Biochemist: The target is an excisionase family DNA binding protein from Deinococcus yavapaiensis KR-236: MSDGVPNVLSLSVTADVLGVSYETLRGQADRGHVACVQFTPRGKRWVRREEVERLARMLHVIPDFSHAL

The starting antibody Fv is: VH: QVQLQQWGAGLLKPSETLSLTCAVYGGSFSGYYWSWIRQPPGKGLEWIGEIDHSGRTSYNPSLKSRVTISVDTSKNQFSLKLSSVTAADTAVYYCARLDHSDYDFYSDNWGQGTLVTVSS VL: DVVMTQSPLSLPVTPGEPASISCRSSQSLLDSFGINYLDWYLQKPGQSPQLLIYLASNRASGVPDRFSGSGSGTDFTLKISRVEAEDVGVYYCMQRLSTTITFGQGTKVEIK

Where do they meet?

Structural biologist: Mainly at the target's loop from Gln38 to Trp46, which carries Arg42, Lys44 and Arg45, and at helical residues Leu11, Tyr22 and Arg26. VH supplies acidic partners for the arginines, while VL lies along the loop. Numbering runs sequentially along each chain. All structures and outcomes here are computed predictions of binding, not measurements.

Biochemist: What happens with VH His100Tyr/Tyr103Trp plus VL Leu97Phe?

Structural biologist: That variant ranks worse than the start, which remains the baseline. Originally VH His100 rests against the target's Arg45, VH Tyr103 against Tyr22, and VL Leu97 against Thr40. Every replacement is larger, so crowding is possible, but the variant has no reliable pose to inspect.

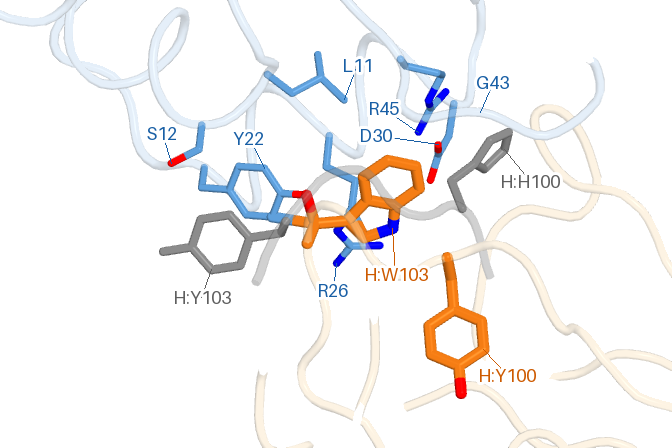
VH His100Tyr/Tyr103Trp near target Tyr22, Arg26 and Arg45, with old side chains gray, new ones orange and target residues blue. Throughout, dashed lines are the polar contacts of just the one model drawn; the text counts only contacts that most of the models share.

Biochemist: And VH Tyr33His/Glu50Asp with VL Phe33Trp?

Structural biologist: Predicted binding is much weaker. In the baseline, VH Tyr33 hydrogen-bonds to the target's Gln38 and flanks Arg42, which forms a salt bridge with VH Glu50. VL Phe33 meets target Phe39 and Trp46. Shorter VH side chains might not reach their partners, though the variant's placement is too uncertain to tell.

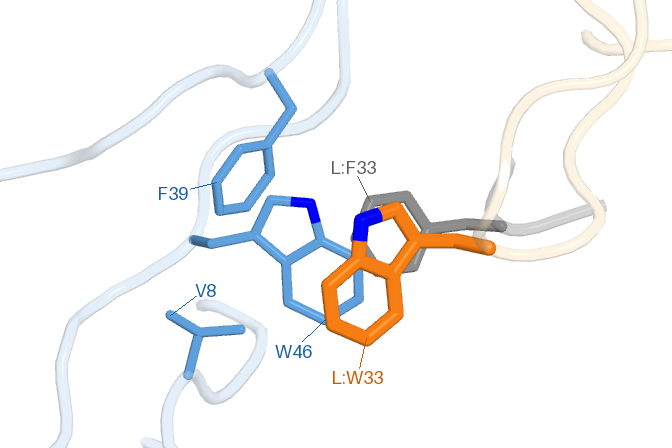
VL Phe33Trp beside target Val8, Phe39 and Trp46.

Biochemist: What about VH Tyr33Trp with VL Phe33Tyr?

Structural biologist: It comes out far behind in the prediction, again without a dependable pose. Tryptophan lacks tyrosine's hydroxyl, a likely partner for target Gln38, while the VL mutation brings a hydroxyl to a hydrophobic patch. Either could matter, and the baseline stands.

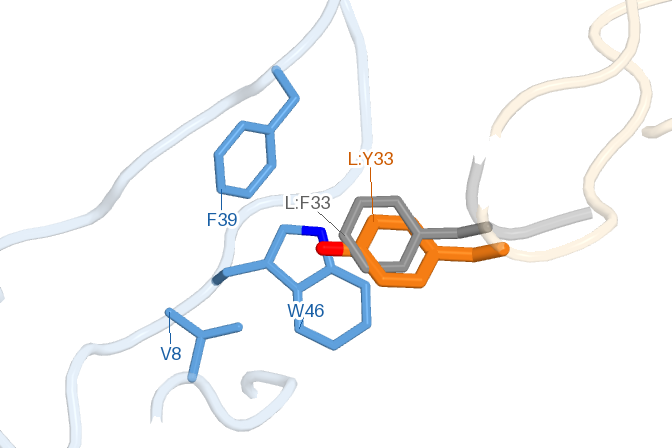
VL Phe33Tyr, overlaid on the earlier design's pose, with target Val8, Phe39 and Trp46.

Biochemist: How does VH Ser30Tyr/Tyr103Asp fare?

Structural biologist: It ranks far better and becomes the baseline. VH Ser30 only grazes the target's Asp30 and Arg31, whereas tyrosine lies against both. VH Asp103 keeps the contact with target Tyr22 and also nestles against Ser12, hydrogen-bonding to its backbone. A broad ring filling a gap and a carboxylate accepting a backbone hydrogen bond both seem useful, but their shares cannot be separated.

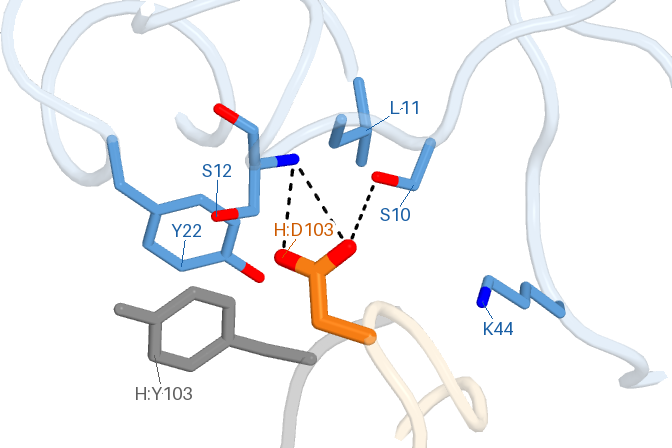
VH Tyr103Asp among target Ser10, Leu11, Ser12, Tyr22 and Lys44.

Biochemist: From there, what does VH Asp99Glu/His100Tyr do?

Structural biologist: It is predicted to weaken binding, so neither mutation stays. VH Glu99 preserves the salt bridge to target Arg26, and VH Tyr100 touches Gln38 as well as Arg45. Elsewhere, VH Ser101 and Asp103 gain contacts with the target loop, while VL Tyr37 loses its hydrogen bond to the Lys44 backbone. This exchange does not clearly explain the decline.

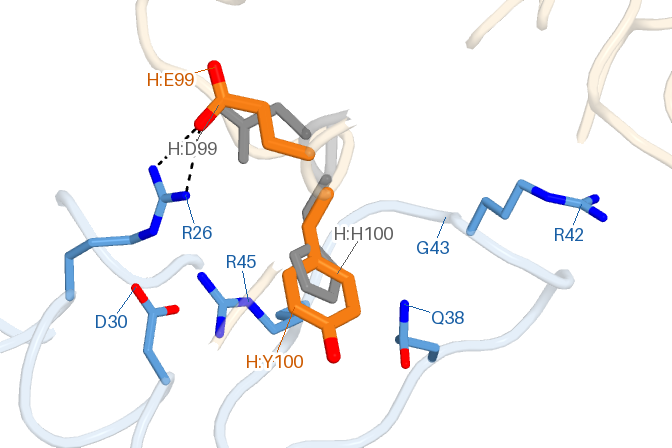
VH Asp99Glu/His100Tyr with target Arg26, Gln38 and Arg45.

Biochemist: And VH Asp99Glu/Asp108Ala with VL Leu97Pro?

Structural biologist: This ranks worse, leaving the baseline unchanged. VH Glu99 still pairs with target Arg26, and VH position 108 has no lasting target contact either way. VL Pro97 only brushes Thr40 and Pro41, where leucine sits against Thr40, and VL Thr99 loses Pro41. A looser fit there may outweigh new hydrogen bonds to the target's Arg42 backbone.

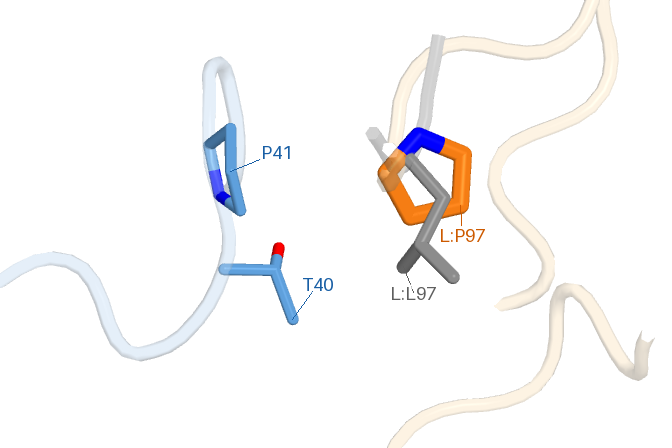
VL Leu97Pro beside target Thr40 and Pro41.

Biochemist: What comes of VH Gly31Lys/Asp103Gln with VL Phe33Met?

Structural biologist: Predicted binding is weaker, and the baseline holds. VH Lys31 reaches target Asp30, which glycine scarcely meets. But VH Gln103 trades Ser12 and Tyr22 for a hydrogen bond to Lys44, and VL Met33 keeps Phe39 and Trp46 while losing Val8. VH Tyr33 also releases Gln38, and VH Asp102 loosens against Leu11 and Arg45. These losses plausibly outweigh the gains.

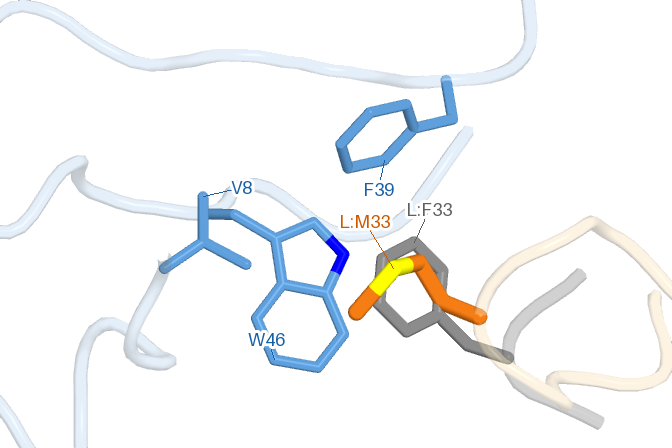
VL Phe33Met against target Val8, Phe39 and Trp46.

Biochemist: Suppose VH His100Tyr is paired with VL Leu97Pro?

Structural biologist: The pair is predicted to diminish binding sharply and is dropped. The original residues touch the target loop at Arg45 and Thr40, respectively. With no trustworthy pose for the variant, the cause is unclear.

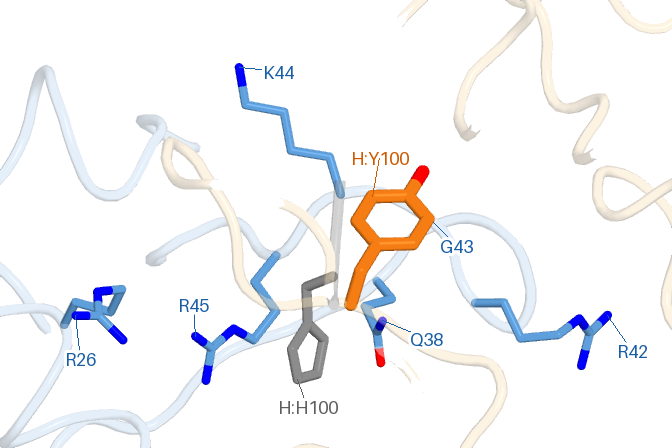
VH His100Tyr near target Arg26, Gln38, Arg42 and Arg45.

Biochemist: What about VH Tyr30Asp/Asp99Leu?

Structural biologist: That ranks far worse and cannot be placed with confidence, so the baseline stays. It swaps the ring lying against target Asp30 and Arg31 for an acid that Asp30 could repel. Leucine, meanwhile, cannot form the salt bridge to target Arg26. Both are plausible costs.

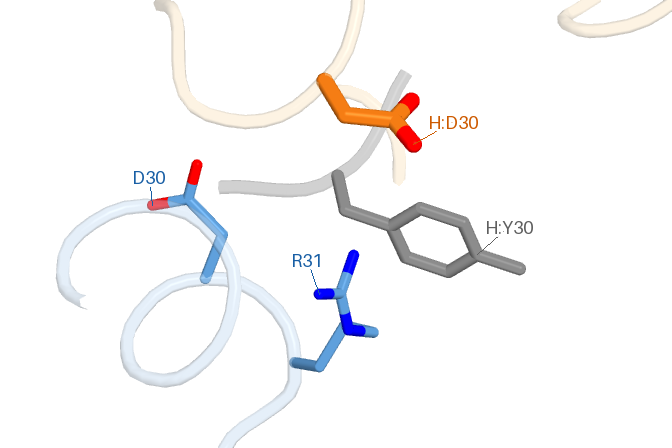
VH Tyr30Asp near target Asp30 and Arg31.

Biochemist: And VH His100Tyr/Phe105Val/Asp108Ala?

Structural biologist: It comes out ahead in the prediction and is the new baseline. VH Tyr100 contacts target Arg45 as histidine does, and VH positions 105 and 108 have no persistent target contact before or after. The gains lie next door: VH Asp103 forms a salt bridge with Lys44, and VH Asp104 hydrogen-bonds to Tyr22, though VH Glu50 fits less closely against Arg42. Perhaps CDR-H3 presents its acids better. Tyr100 also appears in losing variants, so its value seems to depend on context.

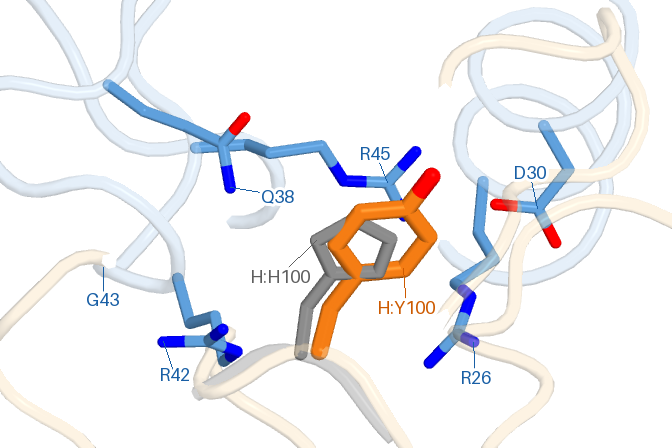
VH His100Tyr with target Arg26, Gln38, Arg42 and Arg45.

Biochemist: On that background, what does VH Leu98Phe/Asp99Glu do?

Structural biologist: It is predicted to strengthen binding, and both mutations carry forward. VH position 98 makes no stable target contact with either residue, and VH Glu99 retains the Arg26 salt bridge. VH Asp102 actually comes near the like-charged target Asp30. The contacts do not explain this gain.

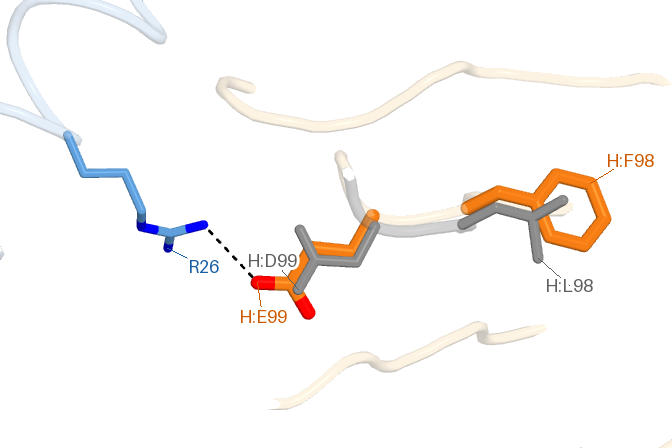
VH Leu98Phe/Asp99Glu with target Arg26.

Biochemist: How about VH Tyr30Arg/Asp102Arg?

Structural biologist: Predicted binding is far weaker, with no credible pose, so both are discarded. VH Asp102 sits against target Leu11 and grips Arg45 through a salt bridge and a backbone hydrogen bond. Arginine there would face a positive patch, probably a greater cost than the acid's nearness to target Asp30. The ring at VH position 30 is lost too.

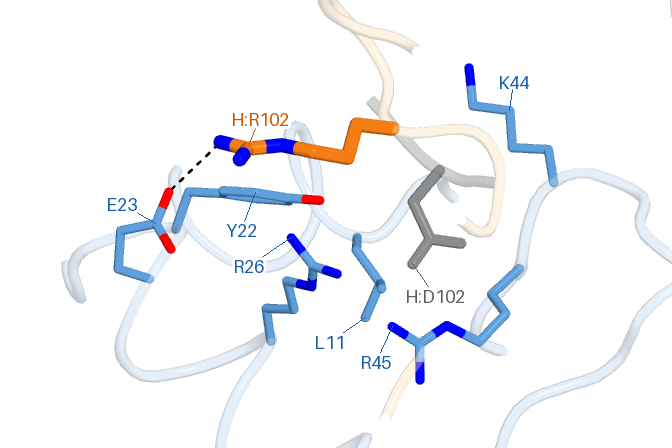
VH Asp102Arg near target Leu11, Arg26, Lys44 and Arg45.

Biochemist: And VH Tyr32Ala with VL Leu97Pro?

Structural biologist: This ranks better and becomes the baseline. Neither residue at VH position 32 holds on to the target, and VL Pro97 now keeps leucine's contact with Thr40. Elsewhere, VH Glu50 settles against Arg42, VH Glu99 against Arg26, and VH Asp103 hydrogen-bonds to the Leu11 backbone, suggesting an indirect improvement in fit. Tyr100 and Pro97, unfavorable together earlier, coexist well on this background.

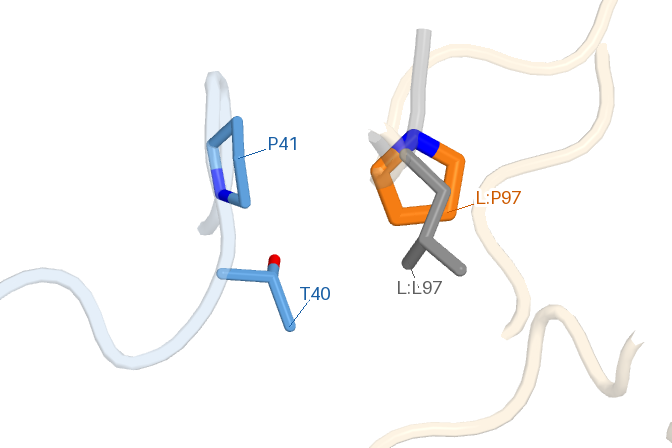
VL Leu97Pro with target Thr40 and Pro41.

Biochemist: What does VH Asp103Met/Asp104Leu give?

Structural biologist: It falls far behind in the prediction and is not kept. In the baseline, VH Asp103 bonds with target Leu11, Ser12, Tyr22 and Lys44, and VH Asp104 with Tyr22 and Arg26. Neither hydrophobic replacement keeps a steady contact. The pose shifts, and VH Asp102 loses its bonds to Arg26 and the Arg45 backbone. This polar network appears to position the antibody.

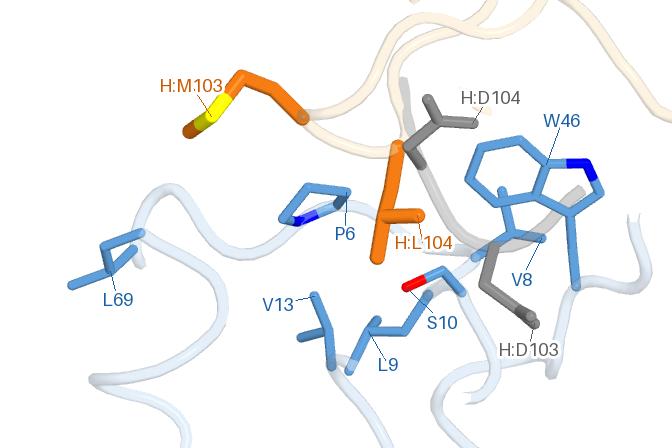
VH Asp103Met/Asp104Leu, with the old binder overlaid on the new pose, near target Val8, Leu9, Ser10 and Trp46.

Biochemist: What about VH Asp102Gly with VL Ser98Pro?

Structural biologist: The variant ranks far worse, its pose is unresolved, and the baseline remains. Glycine removes the carboxylate that now bridges target Arg26 and Arg45. VL Ser98 uses its backbone to hydrogen-bond to Arg42, and proline, with its rigid ring and no amide hydrogen, could disturb that.

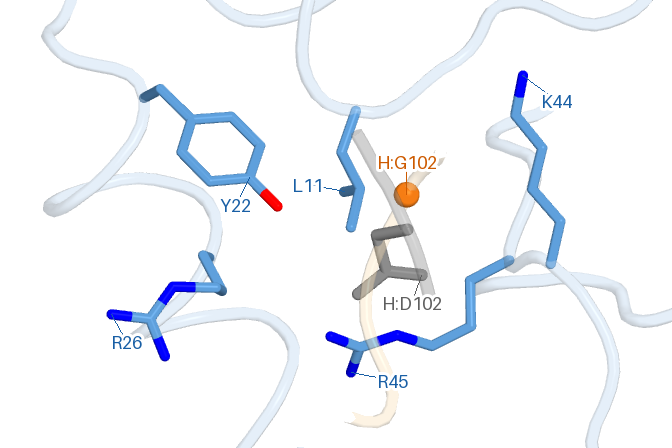
VH Asp102Gly near target Leu11, Arg26 and Arg45.

Biochemist: And VH Asp104Glu with VL Tyr37Phe?

Structural biologist: These are predicted to diminish binding and are left out. VH Glu104 still touches target Tyr22 but loses the hydrogen bond to it and the Arg26 salt bridge. VL Phe37 stays against Gly43 but has no hydroxyl for the Lys44 backbone. VH Asp103 also loses its hydrogen bonds to Leu11 and Ser12. Even conservative swaps seem able to upset this geometry.

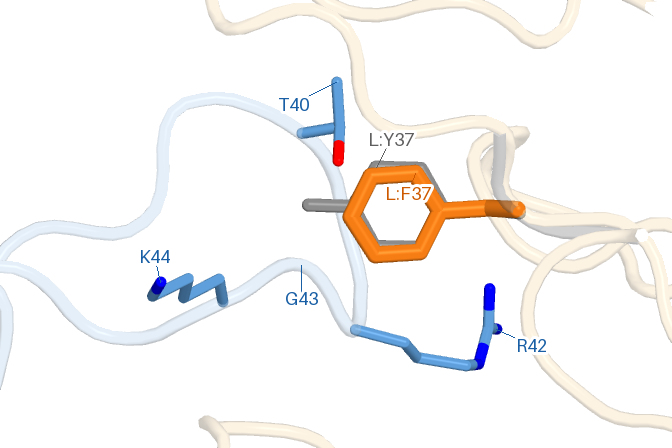
VL Tyr37Phe beside target Arg42, Gly43 and Lys44.

Biochemist: Which design is best overall?

Structural biologist: The one carrying VH Ser30Tyr/Tyr32Ala/Leu98Phe/Asp99Glu/His100Tyr/Tyr103Asp/Phe105Val/Asp108Ala and VL Leu97Pro. It ranks far better than the start and has a confidently predicted interface: VH: QVQLQQWGAGLLKPSETLSLTCAVYGGSFYGAYWSWIRQPPGKGLEWIGEIDHSGRTSYNPSLKSRVTISVDTSKNQFSLKLSSVTAADTAVYYCARFEYSDDDVYSANWGQGTLVTVSS VL: DVVMTQSPLSLPVTPGEPASISCRSSQSLLDSFGINYLDWYLQKPGQSPQLLIYLASNRASGVPDRFSGSGSGTDFTLKISRVEAEDVGVYYCMQRPSTTITFGQGTKVEIK

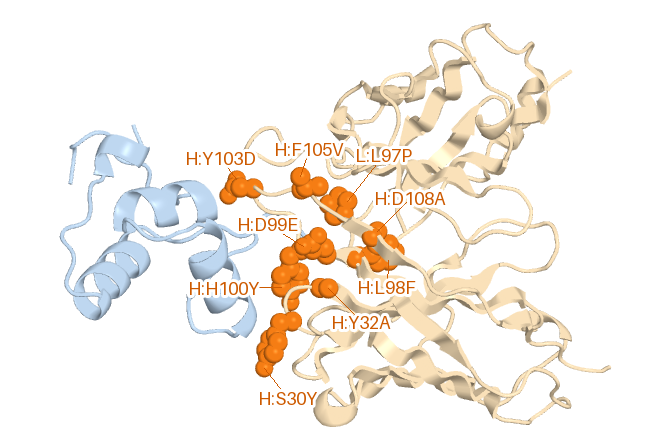
The whole final complex, target pale blue and binder pale orange, with side chains that differ from the start as orange spheres.

Biochemist: So what does this target want from a binder?

Structural biologist: The predictions favor an acidic CDR-H3 facing the target's basic residues: an acid at VH position 99 for Arg26, VH Asp102 between Arg26 and Arg45, VH Asp103 at Leu11, Ser12 and Lys44, and VH Asp104 at Tyr22 and Arg26. Target Arg42 is held by VH Glu50, VH Tyr33 and the CDR-L3 backbone. Around this core, they favor aromatic rings: VH Tyr30 against Asp30 and Arg31, VL Phe33 on Val8, Phe39 and Trp46, and VL Tyr37 with its hydroxyl at the Lys44 backbone.

They disfavor variants that neutralize or reverse those acids, lengthen VH Asp104, or replace those rings, although every mutation comes with others, so individual effects remain inferences. VH Glu99, VH Tyr100 and VL Pro97 are favored only in certain combinations, each joining the baseline alongside mutations that make no steady target contact. Judge such residues together with the loops that support them.